An arginine on a strand of the copper resistance protein CopC, from Alphaproteobacteria, marks the site discussed here, its positive charge set among lysines and hydrophobic side chains. CopC is the target, and the binder is a helical minibinder of 63 residues.

Target sequence: MNGLTSMNRLAFARYLTIALLTGVTTLYLAAAAMAHSPLSKSMPADGETVSSTPAELQLQFRGEAKLVKLSLSQDGTDIPLGDSHLMQIATQHVVALPALSAGSFEVRWRALSADGHVIKGNFDFTVGE

Starting binder: QYNYSPEEFEEFSKAALEIFEKSDNPDDDDELDRLFDEAAGGDVRRKIDMLSEFYNYYRKQQQ

The predicted pose of the binder on its target:
């Protein structure tokens, strides 16, 4: 094996190794990001302004999940929801709401996914007059 | 269906509460997830059951 030929093969091997590591790393990061995208939608939607007071929240997950924590606040003040909606396994969770005034609201939630991960998130909505 | 002894439930619940109480972010569940993953030995159903029992325990502590 001549020195020139050996040098070309080593350069090729280095490029292939770098390309493989880069490709594997990129694929892993993309898979991890998708695995942590837990809520497919909500009603009200995140950032939505609704013209009438919603009677319920709807949380839609990508797969079955057990809702373990849900809080609603307006201007930093917690609005009690009770706990009858918690610990249920479903892809869609429907949670009855008390009468809400106009204003801005934050929902914070936690769930156990079917693949054994603790998942969490939040969304906001506004009730107009 | 896996059942947990009362002693196993109490041990993990105490350990999990200590993690929550030491966290600057009391809603941070990442360390809890790792703890129960190890305790379940990679059994996803066992992990979900153990976490479910912990969240019931935690919820009752919150009044």
């Amino acid at each position: 094996m001549n020195g020139l030929t050996s040098m070309n093969r080593l350069a090729f091997a280095r490029y292939l190794t770098i390309a493989l590591l880069t490709g594997v790393t990129t694929l892993y990061l993309a898979a991890a990001a998708m695995a942590h995208s837990p809520l497919s939608k909500s009603m009200p939607a995140d950032g939505e302004t609704v013209s009438s007071t919603p009677a319920e929240l709807q949380l839609q997950f990508r797969g079955e999940a057990k809702l373990v924590k849900l809080s609603l606040s307006q201007d930093g003040t917690d609005i009690p929801l009770g706990d009858s909606h918690l610990m249920q396994i479903a892809t869609q969770h429907v949670v009855a709401l008390p009468a809400l005034s106009a204003g801005s609201f934050e929902v914070r939630w936690r769930a156990l996914s079917a693949d054994g991960h603790v998942i969490k998130g939040n969304f906001d909505f506004t009730v107009g007059e | 269906q896996y059942n947990y002894s009362p002693e196993e439930f109490e041990e993990f619940s105490k350990a999990a509460l200590e993690i929550f109480e030491k966290s600057d972010n009391p809603d941070d569940d990442d360390e809890l997830d790792r703890l129960f993953d190890e305790a379940a030995g990679g059994d996803v159903r066992r992990k979900i059951d153990m976490l479910s029992e912990f969240y019931n325990y935690y919820r009752k502590q919150q009044q």

That arginine is the target's Arg110, and the binder meets it with Asp27, in a loop, and Asp29, on helix 2. Binder helix 3 supplies most of the other contacts, from Val44 at target Asp115, through Leu51 and Tyr55 on the hydrophobic strand residues, to Arg59 at target Asp83. All structures and binding outcomes here are computed predictions, not measurements. Each mutant is made from the best design so far, called the parent, and compared with it.

## Mutant 1: Lys47 to Arg

What is changing the binder's Lys47 to Arg likely to do to binding?

Result: It is predicted to diminish it. Lys47, on helix 3, rests against target Gly116 and hydrogen-bonds to its backbone. Arginine keeps the positive charge, yet the mutant cannot be placed reliably on the target. Its broad, flat tip may suit this backbone site less well than lysine's compact amine.

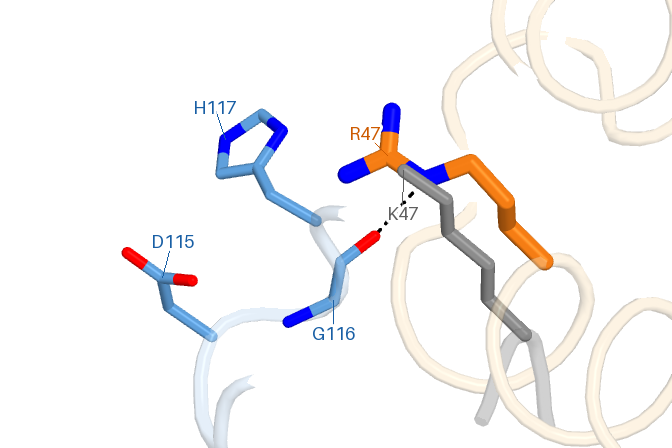
Lys47 to Arg near target Asp115, Gly116 and His117, with the old side chain gray, the new one orange and target residues blue. The close-ups each come from a single predicted structure, whose polar contacts are dashed; the discussion ignores those that don't recur across predictions.

## Mutant 2: Val44 to Ala

Up, down or flat: how does changing the binder's Val44 to Ala affect binding?

Result: Down, in the prediction. Val44, on helix 3, sits against Asp115 in a target loop. With alanine, no dependable binding arrangement emerges. A plausible inference is that a lone methyl group is too short to preserve the contact.

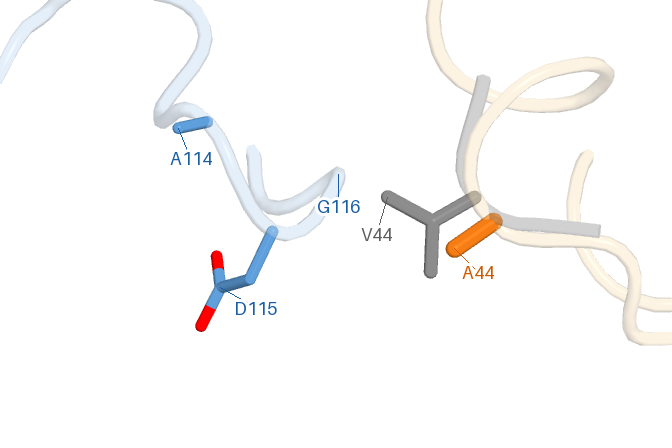
Val44 to Ala, beside target Ala114, Asp115 and Gly116.

## Mutant 3: Lys47 to Gln

Does changing its Lys47 to Gln make the binder stickier to the target?

Result: No, it is predicted to be less sticky. Glutamine could in principle donate a hydrogen bond to the backbone of target Gly116, as lysine does, but the mutant's position on the target is uncertain. Lysine's reach or charge may matter too.

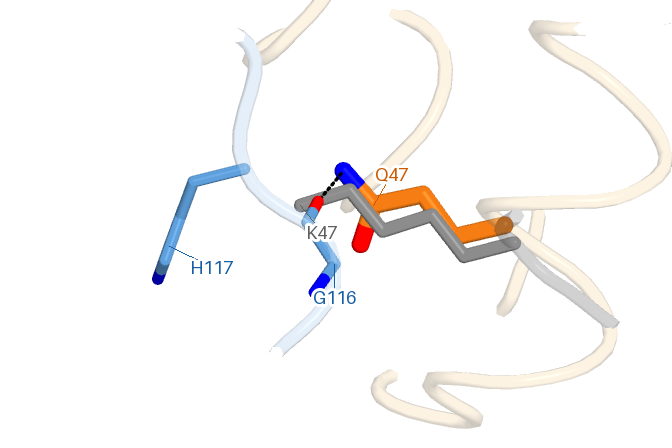
Lys47 to Gln, beside target Gly116 and His117.

## Mutant 4: Ser23 to Leu, Ser52 to Thr

If a binder with Ser23 to Leu and Ser52 to Thr were built, would it beat the parent?

Result: Most likely yes, by a large predicted margin. Loop position 23 makes no lasting target contact with either side chain. On helix 3, Thr52 keeps serine's hydrogen bond to target Lys66 and, with an extra methyl group, also meets Met87. Elsewhere, binder Asp29 gains a salt bridge to target Lys120, and binder Tyr55 comes to lie against target Arg110 while Asp29 loses its packing there.

Thr52 is the more obvious explanation, but neither edit is tested alone, so the credit stays unassigned. Both carry forward into the new parent.

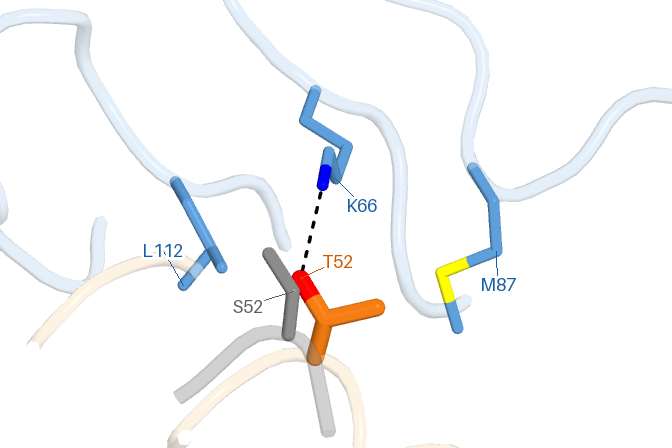
Ser52 to Thr, with target Lys66, Met87 and Leu112.

## Mutant 5: Asn56 to Ile

What is the likely effect of changing the binder's Asn56 to Ile?

Result: Predicted binding improves. In the parent, Asn56 on helix 3 only grazes target Met87. Isoleucine settles against it, and binder Arg59 picks up contact with target Leu86. A hydrocarbon side chain is probably a better partner for the greasy methionine than a polar amide. Ile56 joins the parent.

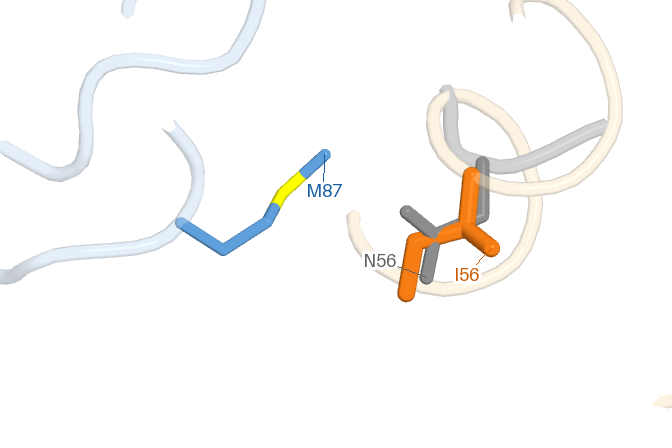
Asn56 to Ile, next to target Met87.

## Mutant 6: Ile48 to Phe

Does binding go up, go down or stay flat on changing the binder's Ile48 to Phe?

Result: Computed binding goes sharply down. Ile48, on helix 3, touches target Ala114 and Gly116. Phenylalanine keeps Ala114, leaves Gly116 and reaches Lys66, Ile89, Leu112 and Ser113, while binder Asp27 loses its backbone hydrogen bond to target Arg110. The bulky ring may push the binder out of position, so touching more of the target need not mean fitting it better.

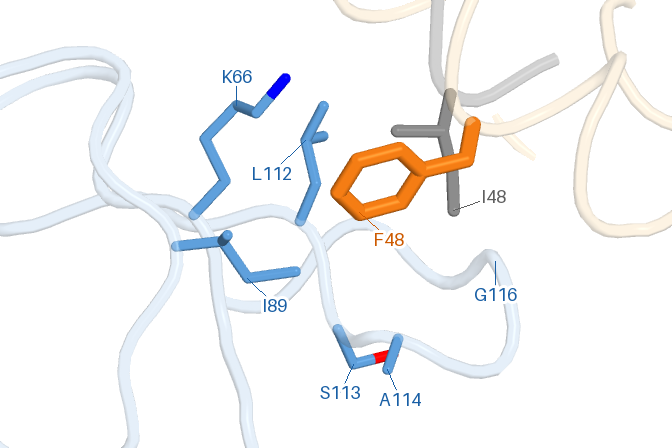
Ile48 to Phe, among target Lys66, Ile89, Leu112, Ser113, Ala114 and Gly116.

## Mutant 7: Tyr55 to Val, Arg59 to Lys

Do Tyr55 to Val and Arg59 to Lys, both on helix 3, make the binder stickier?

Result: No, it is expected to be far less sticky. In the parent, Tyr55 lies against target Val68 and Arg110, while Arg59 forms a salt bridge with target Asp83 and touches Leu86. The mutant has no trustworthy placement. Valine lacks the ring's reach, and lysine offers fewer hydrogen bonds than arginine, so either edit could contribute.

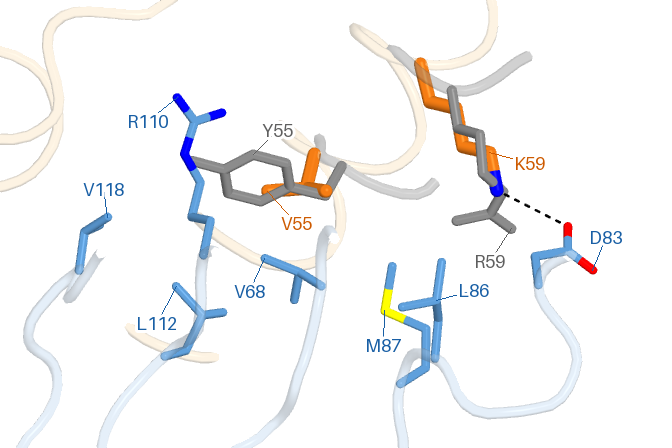
Tyr55 to Val and Arg59 to Lys, with target Val68, Asp83, Leu86, Met87, Arg110, Leu112 and Val118.

## Mutant 8: Lys47 to His

Would a binder built with Lys47 to His hold the target better than the parent?

Result: Probably not; it is predicted to fall far short. The parent's hydrogen bond to the backbone of target Gly116 gives way to an uncertain complex. Histidine is shorter, stiffer and mostly uncharged at neutral pH, so it may be unable to put a donor where lysine does.

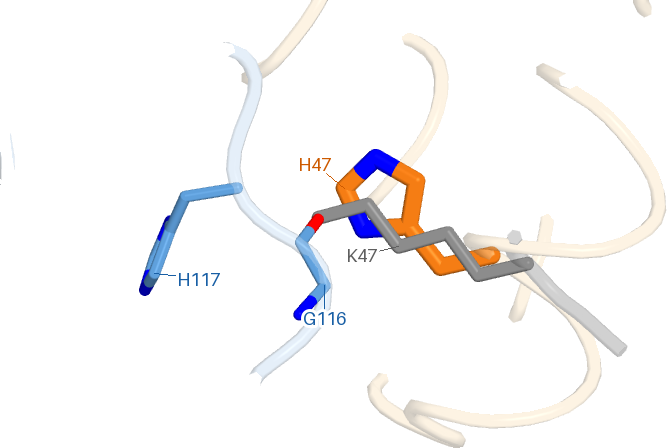
Lys47 to His, near target Gly116 and His117.

## Mutant 9: Asp33 to Gln, Tyr55 to Val

What are the binder edits Asp33 to Gln and Tyr55 to Val likely to do to binding?

Result: They are predicted to diminish it greatly. Asp33, on helix 2, touches target His117 and Val118 and hydrogen-bonds to the Val118 backbone, while the Tyr55 ring covers target Val68 and Arg110. The mutant finds no convincing fit. Because Val55 also appears in the steep decline of mutant 7, this says little about Gln33 alone.

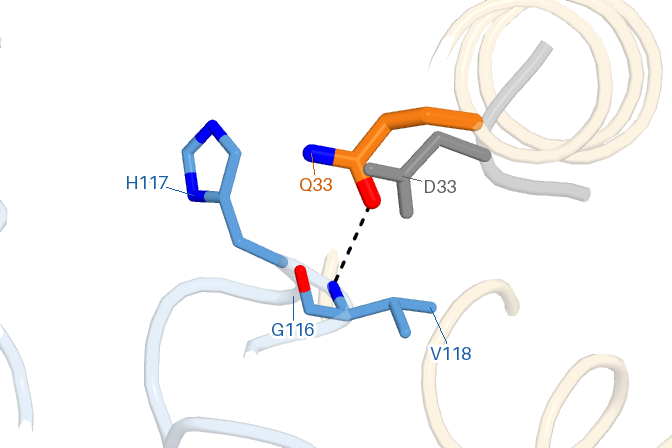
Asp33 to Gln, beside target Gly116, His117 and Val118.

## Mutant 10: Asp29 to Lys, Tyr55 to Val

Up, down or flat: where do the binder edits Asp29 to Lys and Tyr55 to Val take binding?

Result: Far down, as modelled. In the parent, Asp29 forms salt bridges with target Arg110 and Lys120, so a lysine here would face like charges. That repulsion is only an inference, since the mutant's contacts cannot be read reliably and the Tyr55 ring is lost at the same time.

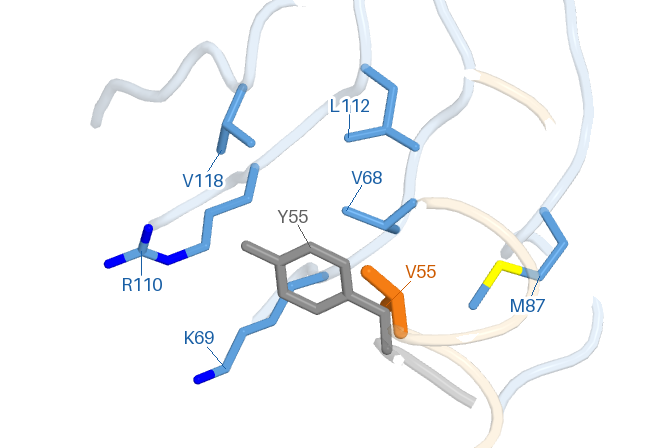
Tyr55 to Val, with the mutant laid onto the parent's pose beside target Val68, Lys69, Met87, Arg110, Leu112 and Val118.

## Mutant 11: Leu32 to Val

Does changing its Leu32 to Val make the binder stickier?

Result: Yes, it is predicted to be stickier. Both side chains, on helix 2, merely brush target Val118, so direct contact does not explain the gain. Elsewhere, binder Asp33 gains a hydrogen bond to target His117, and binder Tyr55 adds contact with target Leu112 and Val118. The smaller residue may let the helices settle differently. Val32 is carried forward.

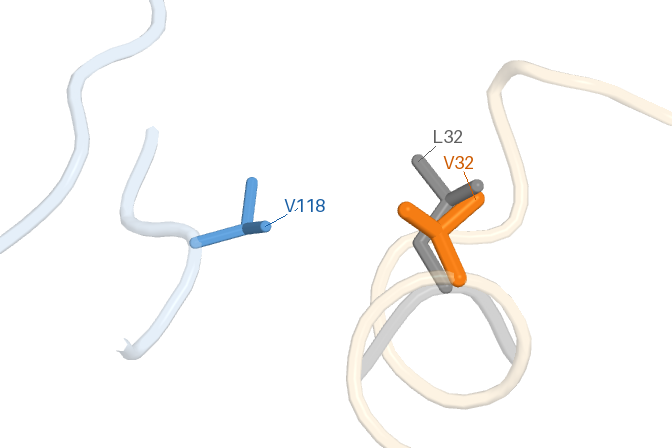
Leu32 to Val, near target Val118.

## Mutant 12: Ile56 to Gly

Assuming a binder with Ile56 to Gly were built, would it beat the parent?

Result: Probably not; its predicted binding falls short. Glycine has almost none of isoleucine's contact with target Met87. Gains elsewhere, including a salt bridge from binder Arg59 to target Asp83, do not compensate. This fits a preference for hydrophobic bulk at position 56, although glycine may also loosen the helix.

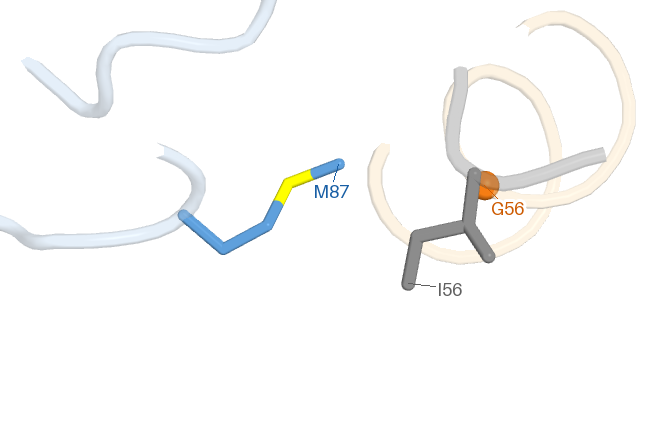
Ile56 to Gly, next to target Met87.

## Mutant 13: Tyr58 to Leu

What is changing the binder's Tyr58 to Leu likely to do to binding?

Result: Likely nothing; the prediction is about even. Tyr58, on helix 3, only skims target Lys69, and leucine makes no consistent target contact. There seems to be little to lose at this edge of the interface. The parent keeps Tyr58.

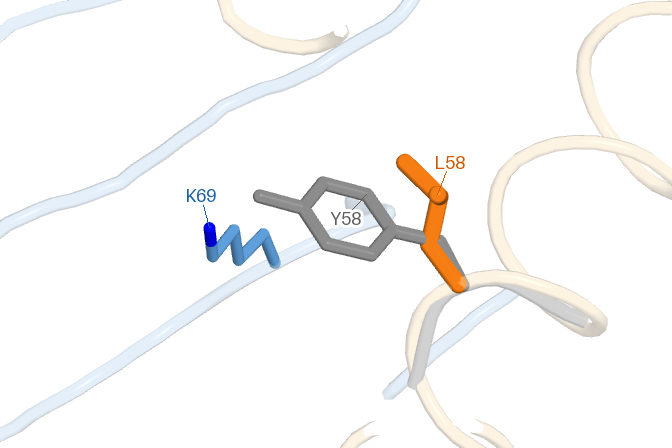
Tyr58 to Leu, near target Lys69.

## Mutant 14: Tyr55 to Phe, Ile56 to Val

Is binding up, down or flat with the binder edits Tyr55 to Phe and Ile56 to Val?

Result: Down, by a large predicted margin. Phe55 retains tyrosine's contacts with target Val68, Arg110, Leu112 and Val118 but loses Lys69, and Val56 still meets target Met87. So small a change in contacts hardly explains the size of the drop. The missing hydroxyl, the shorter side chain at 56, or both could be responsible.

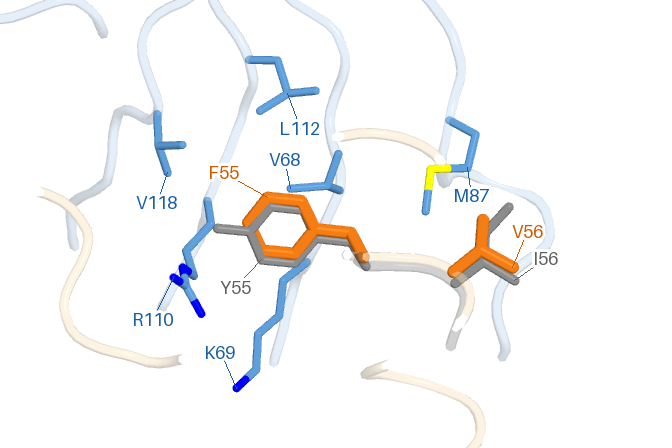
Tyr55 to Phe and Ile56 to Val, with target Val68, Lys69, Met87, Arg110, Leu112 and Val118.

## Mutant 15: Lys47 to Asp

Is the binder stickier after changing its Lys47 to Asp?

Result: No, it is computed to be much less sticky. Lysine's amine presumably donates its hydrogen bond to the backbone carbonyl of target Gly116, which a short, negative aspartate cannot do. As with arginine, glutamine and histidine, no well-defined complex emerges, suggesting that lysine's length, charge and small tip work together.

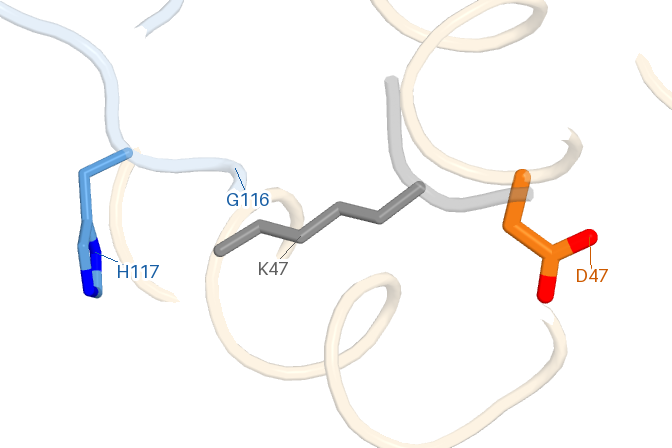
Lys47 to Asp, with the mutant laid onto the parent's pose beside target Gly116 and His117.

## Mutant 16: Asp29 to Asn

Would a binder made with Asp29 to Asn outdo the parent?

Result: Probably not; it is expected to bind more weakly. Asparagine still touches target Val118 and Lys120 and hydrogen-bonds to Arg110, but aspartate's salt bridges to Arg110 and Lys120 are gone. Since the side chains are nearly the same size, the negative charge is probably what matters. The parent stays.

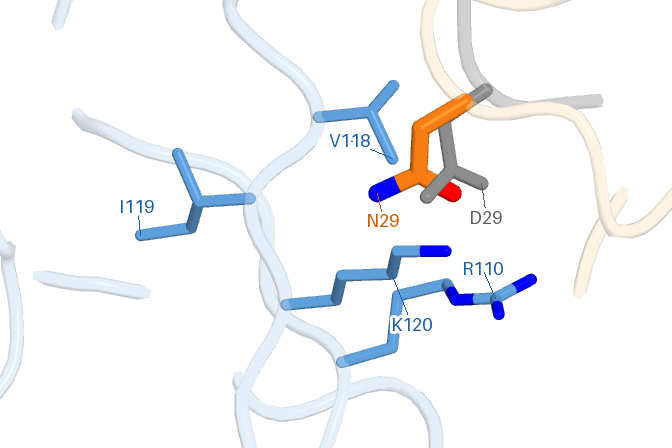
Asp29 to Asn, with target Arg110, Val118, Ile119 and Lys120.

## What the target wants

The best design overall is mutant 11, which carries Ser23 to Leu, Leu32 to Val, Ser52 to Thr and Asn56 to Ile. It is predicted to bind far better than the starting design, and its interface is modelled with confidence.

Final binder: QYNYSPEEFEEFSKAALEIFEKLDNPDDDDEVDRLFDEAAGGDVRRKIDMLTEFYIYYRKQQQ

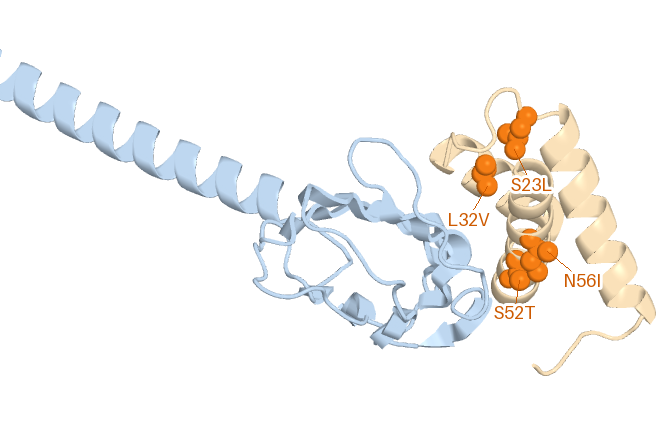
The whole final complex, with the target pale blue, the binder pale orange and side chains that differ from the start as orange spheres.

The predictions favor acidic binder residues opposite the target's basic ones: Asp29 at Arg110 and Lys120, and Asp27, which is never varied, at Lys69 and Arg110. Along target Asp115 to His117, they favor the binder's Lys47 for its backbone hydrogen bond, supported by the branched hydrophobics Val44 and Ile48. Binder Asp33 hydrogen-bonds to target His117, though it is never tested alone.

Over the target's hydrophobic strand residues, the favored design keeps Leu51, also unvaried, and Tyr55. Every mutant lacking that tyrosine fares far worse, although each carries a second edit. Binder Ile56 gives target Met87 a hydrophobic partner, Thr52 hydrogen-bonds to target Lys66, and Arg59 reaches the target loop around Asp83. At binder position 32, valine is favored over leucine despite minimal target contact.

The predictions argue against replacing the binder's Lys47, even with arginine, neutralizing Asp29, shrinking Val44 to alanine or Ile56 to glycine, and putting a bulky ring at position 48.